The surface that this nanobody covered was a mostly helical face of hemerythrin from Bacteroidales, where hydrophobic side chains lay among glutamates and lysines. Every structure and binding outcome we will discuss was computed from models of the pair, and none was measured.

The target sequence was: MTKTKYNTETTNWNDSYLLGIPMIDNQHKKFFVILDNLETLNQKQEKSEMHSLINELQNYVIYHFQTEEDLMVKSQSPNIDLHVMEHELFRKKVEEFHHSYYNNNEELLNEMISFMRKWLLIHISGTDAEYADSIKNTLGIE

The starting nanobody was: QVQLVESGGGLVQAGGSLRLSCAASGSISDFFLMGWYRQAPGKQRELVAAILSGDITYYADSVKGRFTLSRDNAKNTVYLQMNSLKPEDTAVYYCNVRDEDEYWGQGTQVTVSS

Modelled complex:
């Protein structure tokens, strides 16, 4: 049996989302790749692989938010509390998505994936962009 | 363009209750992230409570168990029920909505007398 190939690139990325911090920009791109693969697996109703990818998303969210929070602390970014609050709310939403997966509600899963895409875009374009200059200055990036 | 109108503030005795409302005017499809902030005289504005996509909430430690956030999506309105009010809750309370754009209300005064 040929294994289902995961996409390694995303069609939902726009270069206008770049903050100019390569580590963060790459992590943001991988978020979109994971979400694209979740949507594809849901459309194909490949439920066994779906569980593994939801777990990957959950772990990746923790990893990515820790990276951002550490950089914001190191750079003494203003309004860290707001950013941490947004991360906490999203982390709770991903846990909710994980628990709802067993209900086999394809409409609910698609709605949750769409929510996560919108959240990610708003977070990148708004909250993350507000702190990008502080982080770049601390890391010596132009 | 979205305008936010806060209401429900006022003067209340310690231990009392108030319910704040934040209503959006104009057309908005969904509130994505909504929050209540407050600013007391001489202090920085602080986050009080927030709701993500209508169902997941955050509360500052100073208000947990006393304040309850709710949302009526049909009316594009967010409510903050404030119980067991204390003099330190005295502040101007601001509604904030973040979707593709960010919007702030004009603020509503809450005064809690001892």
């Amino acid at each position: 049996m040929t294994k289902t190939k995961y996409n390694t690139e995303t069609t939902n990325w726009n270069d206008s989302y770049l903050l100019g911090i390569p580590m963060i920009d790459n992590q943001h791109k991988k978020f979109f790749v994971i979400l694209d693969n979740l949507e594809t697996l849901n459309q194909k109703q490949e439920k066994s692989e779906m569980h593994s990818l939801i777990n990957e998303l959950q772990n990746y969210v923790i990893y990515h938010f820790q990276t951002e929070e550490d950089l914001m602390v190191k750079s003494q970014s203003p309004n860290i509390d707001l950013h941490v609050m947004e991360h906490e709310l999203f982390r709770k939403k991903v846990e909710e998505f994980h628990h709802s997966y067993y209900n086999n509600n394809e409409e609910l899963l698609n709605e949750m994936i769409s929510f996560m895409r919108k959240w990610l875009l708003i977070h990148i374009s708004g909250t993350d962009a507000e702190y990008a200059d502080s982080i770049k200055n601390t890391l010596g990036i132009e | 363009q979205v305008q936010l109108v806060e209401s429900g503030g006022g003067l209340v005795q310690a231990g009392g209750s108030l319910r704040l409302s934040c209503a959006a005017s104009g057309s908005i499809s969904d509130f994505f992230l909504m929050g209540w902030y407050r600013q007391a005289p001489g202090k920085q504005r602080e986050l009080v409570a927030a709701i993500l996509s209508g169902d997941i909430t955050y509360y500052a430690d100073s208000v947990k168990g006393r304040f309850t956030l709710s949302r009526d999506n049909a009316k594009n309105t967010v409510y903050l029920q404030m119980n067991s009010l204390k003099p330190e809750d005295t502040a101007v309370y601001y509604c904030n909505v973040r979707d593709e754009d960010e919007y702030w209300g004009q603020g509503t005064q809450v005064t809690v007398s001892s």

Residue numbers run sequentially along each chain, without an antibody numbering scheme. Each round changed the current lead, beginning with this starting design.

We began with L52->F/D55->S in CDR2. L52 had rested on target L89 and F115, while D55 had paired with target K93, near the like-charged E96. In predicted binding, the advantage went to the starting design, which stayed. The variant could not be placed reliably. Perhaps phenylalanine was too bulky, or perhaps the salt bridge mattered.

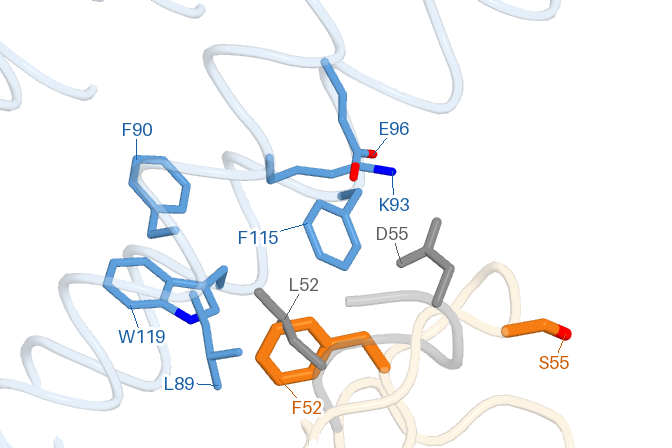
L52->F/D55->S is shown with old side chains in gray, new ones in orange, and target residues, including L89, K93 and F115, in blue. Dashes in these pictures mark polar contacts in a single prediction; the text goes by what most predictions agree on, which may be fewer bonds.

Round two brought Y58->L/E102->R. Y58, in CDR2, had lain against target M85, and E102, in CDR3, had no regular partner. With these in place, predicted binding rose sharply, and the variant became the current lead. L58 met target E88 and L89, while R102 lay on L82 and bridged to both E86 and E130. The binder's Y37 and R45 also engaged target L82 and D81, respectively, though its D99 lost a bridge to K118. Turning a negative charge positive beside two glutamates plausibly helped, but the leucine may have shared the credit.

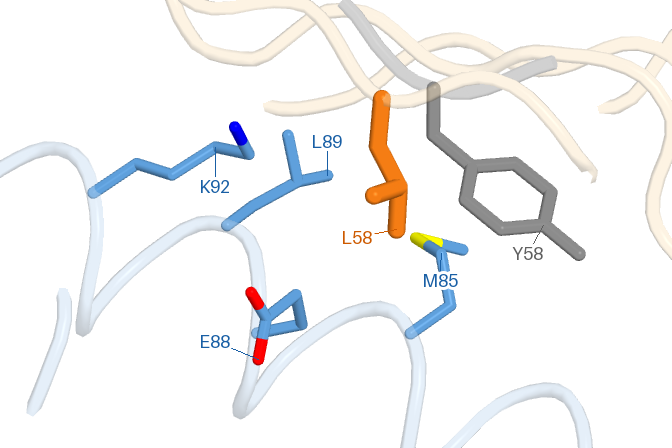
Y58->L is shown beside target M85, E88, L89 and K92.

Next came F32->L/R102->I. F32, in CDR1, had nestled among target F115, K118, W119 and I122, and R102 had held the two glutamates. Modelled binding was far weaker than for the current lead, so neither change was kept. No trustworthy pose emerged, leaving the lost ring and the lost charge both as suspects.

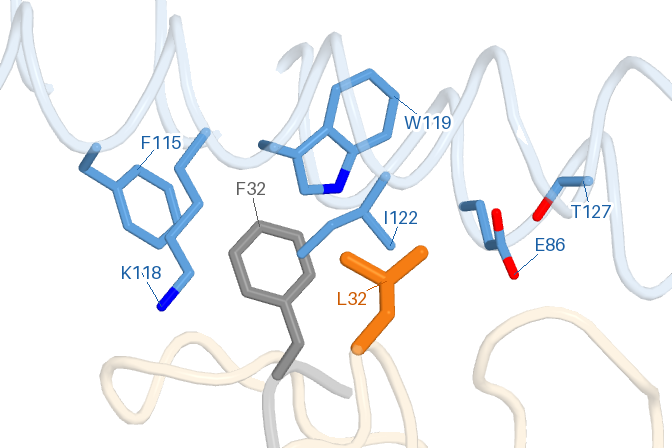
F32->L is shown with target F115, K118, W119 and I122.

Round four tried I51->F/D55->K in CDR2. I51 had only grazed target L89, and D55 had sat near target E96. The pair was predicted to leave the nanobody binding about as tightly, and the lead stood. F51 still only brushed L89, and K55 found no lasting partner. A few contacts elsewhere disappeared, including the bridge from binder R98 to target E86. Both changed positions seemed peripheral, although opposing effects could have cancelled.

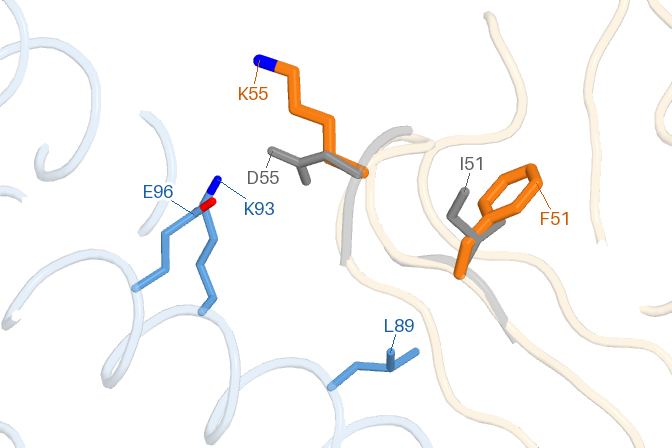
I51->F/D55->K is shown near target L89, K93 and E96.

Then came L58->D/R102->S. L58 had touched target E88 and L89, and R102 had spanned L82, E86 and E130. Swapped into the current lead, these changes impaired predicted binding and were dropped. D58 contacted target M85 and L89 and formed a salt bridge with K92, but S102 held nothing, and binder R45 lost target D81. Apparently the new bridge could not repay the losses around the acidic patch.

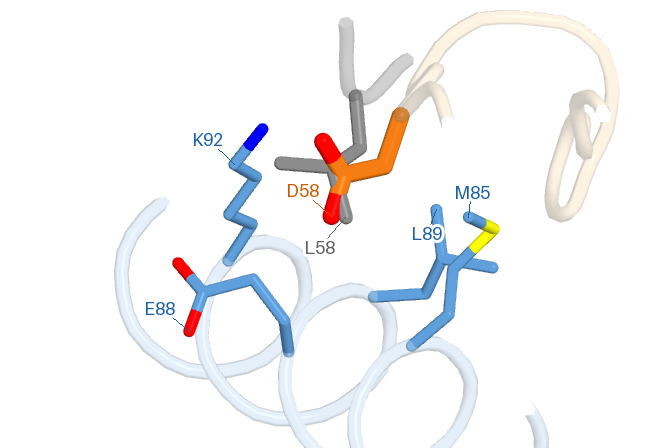
L58->D is shown among target M85, E88, L89 and K92.

Round six paired S53->I/R102->E. S53, in CDR2, had touched target F115, and R102 had its glutamate partners. The computed comparison favored the current lead by a wide margin, and it stayed. The variant's placement was uncertain, but an acid returned to that acidic patch would plausibly be repelled. The isoleucine's role remained unknown.

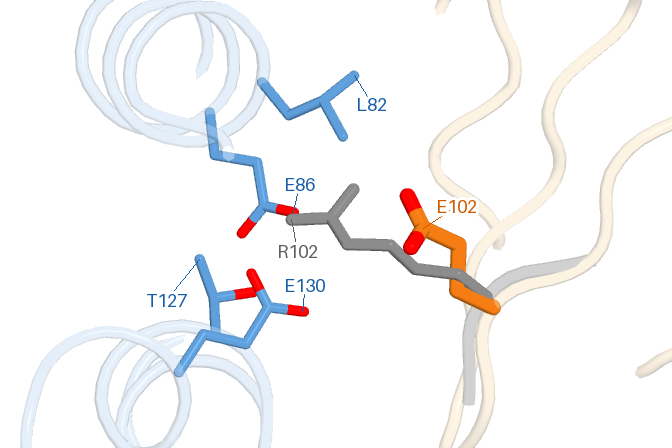
R102->E, overlaid on the earlier design's pose, is shown with target L82, E86, T127 and E130.

In round seven the changes were L33->I/E100->D. L33, in CDR1, had leaned on target M85 and E86, while E100, in CDR3, had skimmed G126. With both in place, predicted binding rose, giving a new lead. I33 kept its predecessor's partners and added target L89, whereas D100 made no persistent contact. Some packing elsewhere was lost, including binder L52 on target W119. Isoleucine's branching may have fitted the helix better, though it was never tested alone.

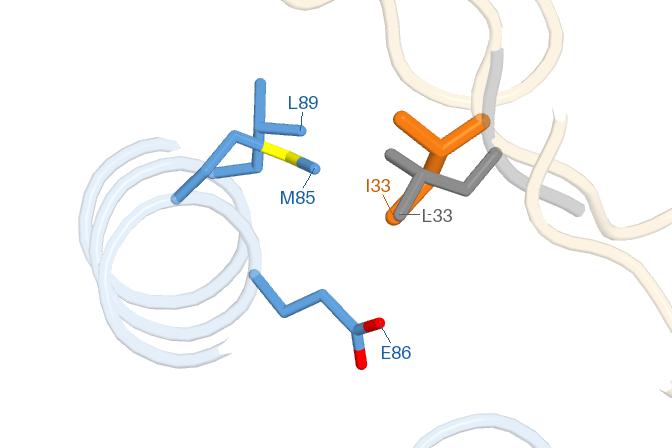
L33->I is shown against target M85, E86 and L89.

Round eight introduced I56->R/R102->T. I56, in CDR2, had lain along target K92, K93 and E96, and R102 had occupied the acidic patch. Predicted binding was weaker than for the current lead, which was retained. The nanobody adopted a different pose, with R56 bridging to target E88 and T102 unengaged. Removing one arginine and adding another elsewhere may have drawn it into a less favorable arrangement.

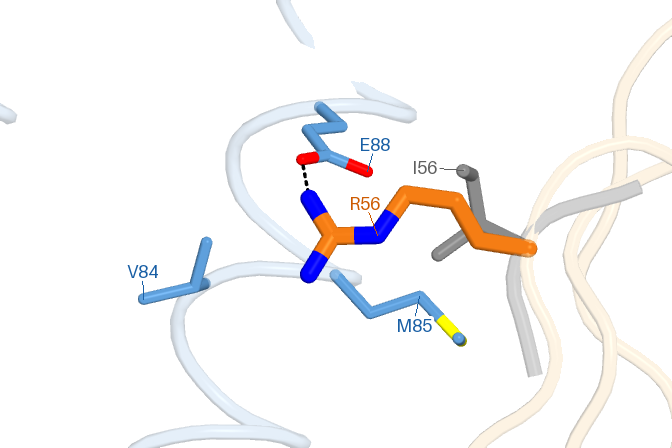
I56->R is shown near target V84, M85 and E88, with the old binder overlaid on the new pose.

Next was L58->Y/R102->N. L58 had by now covered target M85, E88 and L89, and R102 still held L82, E86 and E130. The models suggested that the pair left the nanobody binding less tightly, so it was set aside. Y58 kept the leucine's partners and added target V84. N102, however, had no stable contact, and the binder's framework residues Y37, R45 and W104 lost contacts with target D81 or L82. The arginine may thus have helped seat its neighbors.

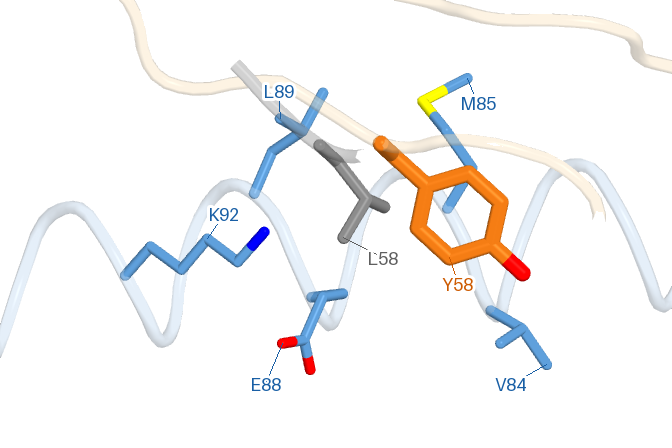
L58->Y is shown with target V84, M85, E88 and L89.

Round ten tried L58->Y/R102->E, again replacing the leucine on target M85, E88 and L89 and the arginine on the glutamates. These swaps greatly impaired predicted binding, and the lead held. Y58 preserved the packing, but E102 found no partner, and binder R45 and W104 again lost contacts. Notice that this variant differed from the previous one only at binder position 102. Its larger setback suggested that a negative charge there cost more than a neutral side chain.

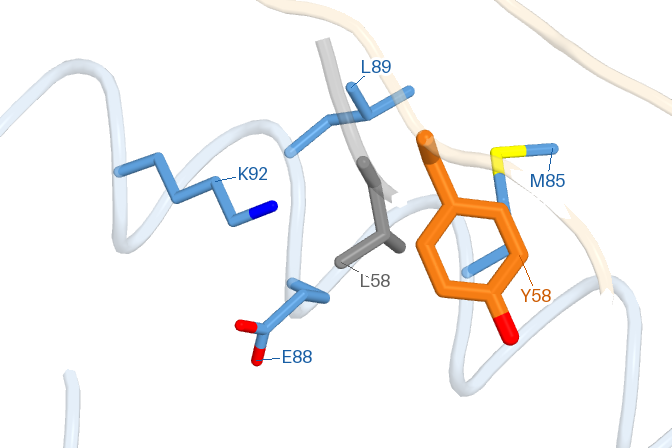
L58->Y is shown alongside target M85, E88, L89 and K92.

Then came A50->V/R98->V. A50, in CDR2, had touched target M85, while R98, in CDR3, had bridged to E86 and hydrogen-bonded to T127. In predicted binding, the current lead had a large advantage and remained. V50 reached target L89 as well as M85, but V98 merely rested against E86. Losing arginine's reach and polar bonds was a likely cause, although the added bulk at binder position 50 could also have hurt.

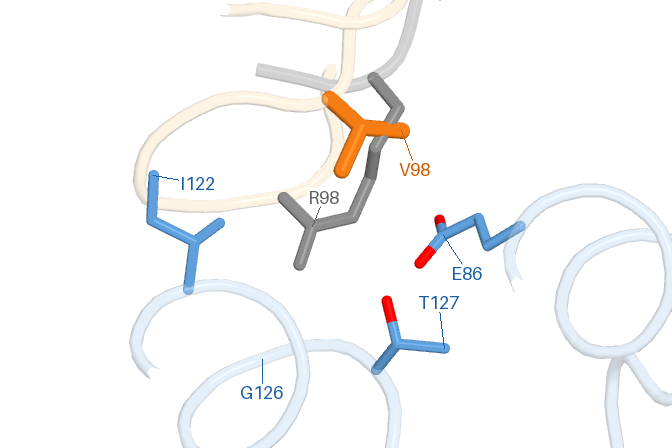
R98->V is shown with target E86, I122, G126 and T127.

Round twelve brought I56->V/N96->Y. I56 had contacted target K92, K93 and E96, and the binder's N96, in CDR3, had hardly reached target L82. With these in place, computed binding rose, and both were carried forward. V56 kept the two lysines, Y96 lay across target L82 and M85, and binder R45 gained a hydrogen bond to target N79. The aromatic ring probably covered hydrophobic surface that asparagine could not, though the valine's share was not separated.

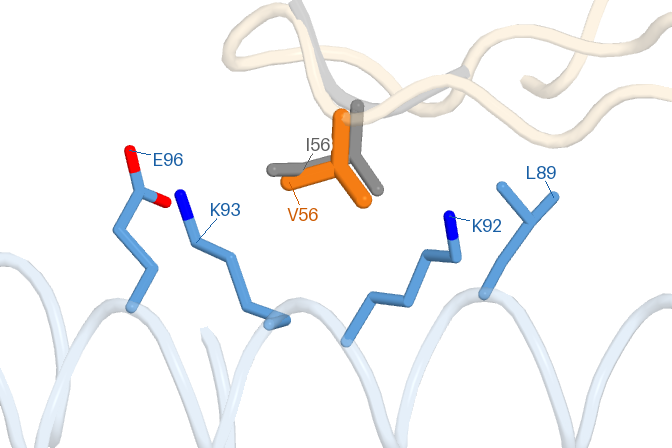
I56->V is shown beside target L89, K92, K93 and E96.

Round thirteen tested V56->D/R98->H. V56 had rested on target K92 and K93, and R98 had held E86 and T127. Predicted binding was much weaker than for the current lead, and the pair was discarded. D56 bridged to target K93 but sat close to the like-charged E96, and binder T57 lost its backbone hydrogen bond to K92. H98 hydrogen-bonded to target E86 and touched T127, without a salt bridge. Either the mixed charges around the aspartate or the shorter, mostly neutral histidine could have been responsible.

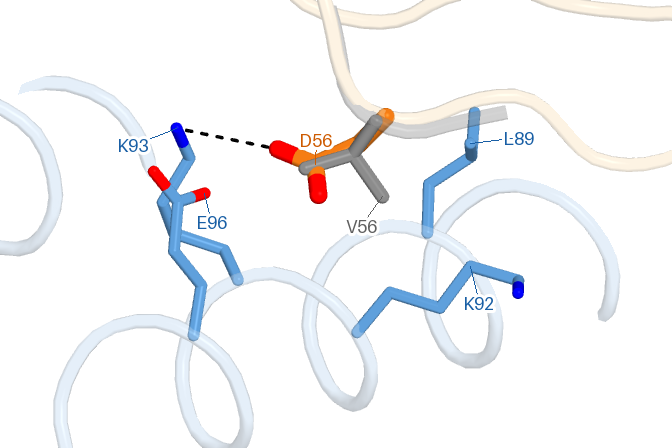
V56->D is shown near target K92, K93 and E96.

Next came A50->R/Y96->F. A50 had sat against target M85, and binder Y96 had covered L82 and M85. The pair was predicted to leave the nanobody binding far less tightly, so the lead was unchanged. There was no dependable pose to explain why. Forcing a long, charged arginine into an alanine's space seemed a likelier cause than removing tyrosine's hydroxyl.

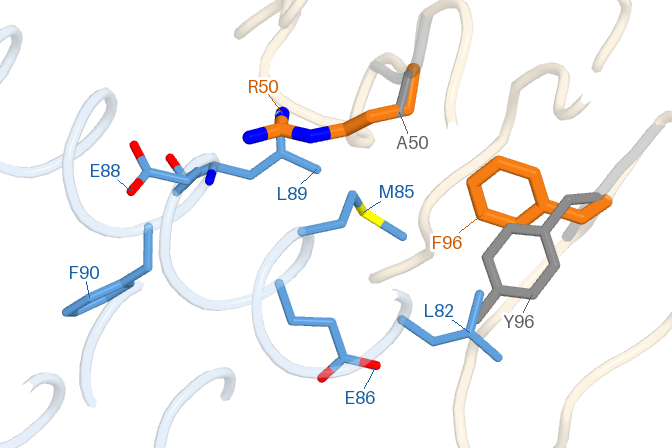
A50->R/Y96->F, overlaid on the earlier design's pose, is shown with target L82, M85, E86 and L89.

Round fifteen tried I33->E/A50->Y. I33 had packed against target M85, E86 and L89, and A50 against M85. Swapped in, these changes severely impaired modelled binding and were not kept. The pose shifted, with E33 near the like-charged target E86 and Y50 on L89, while binder F31 lost target F115 and K118. Charge repulsion and crowding may both have contributed.

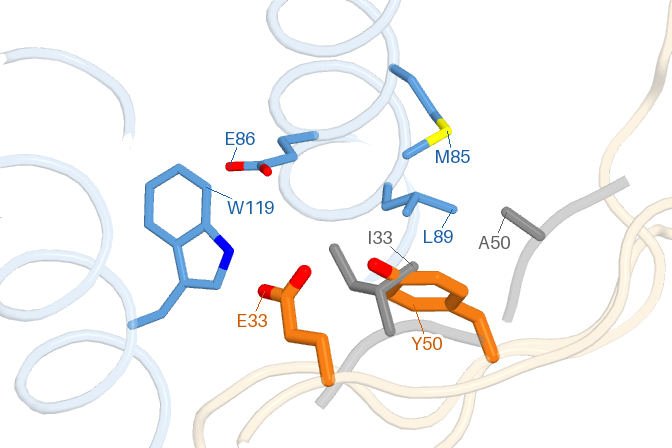
I33->E/A50->Y is shown with target M85, E86, L89 and W119.

The best design overall was therefore the lead from round twelve, carrying L33->I/I56->V/Y58->L/N96->Y/E100->D/E102->R. It had a confidently modelled interface and was predicted to bind far better than the starting nanobody.

Its sequence was: QVQLVESGGGLVQAGGSLRLSCAASGSISDFFIMGWYRQAPGKQRELVAAILSGDVTLYADSVKGRFTLSRDNAKNTVYLQMNSLKPEDTAVYYCYVRDDDRYWGQGTQVTVSS

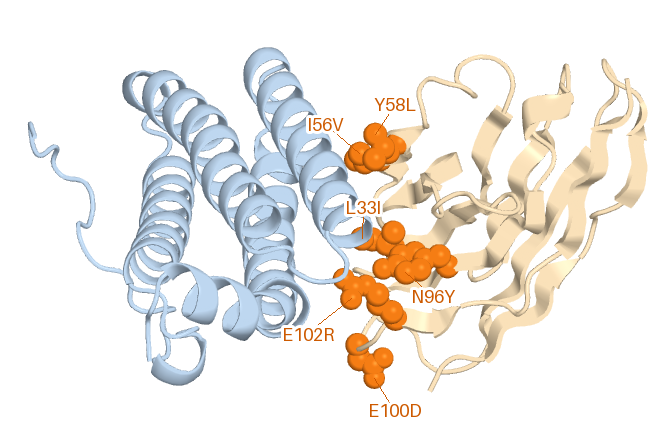
The whole final complex is shown with the target in pale blue, the binder in pale orange, and side chains that differ from the start as orange spheres.

So what did this target want? The predictions favored hydrophobic cover over its L82, M85 and L89. The binder supplied that through aliphatic side chains at 33, 47, 52 and 58, a small alanine at 50, and aromatic rings at 37, 96 and 104. Farther out, binder F31 covered target F115, K118 and I122, and V56 lay along K92 and K93.

The predictions also favored long, positive side chains facing the target's acids: binder R102 for E86 and E130, R98 for E86 and nearby T127, and R45 for D81. Every variant that replaced R102 or R98 fared worse, though always alongside a second change. With the same caution, the models argued against acids at binder positions 33, 56 and 58 and against enlarging position 50. Their clearest warning was against an acid at 102, and no new salt bridge elsewhere rescued a variant that had given up either CDR3 arginine.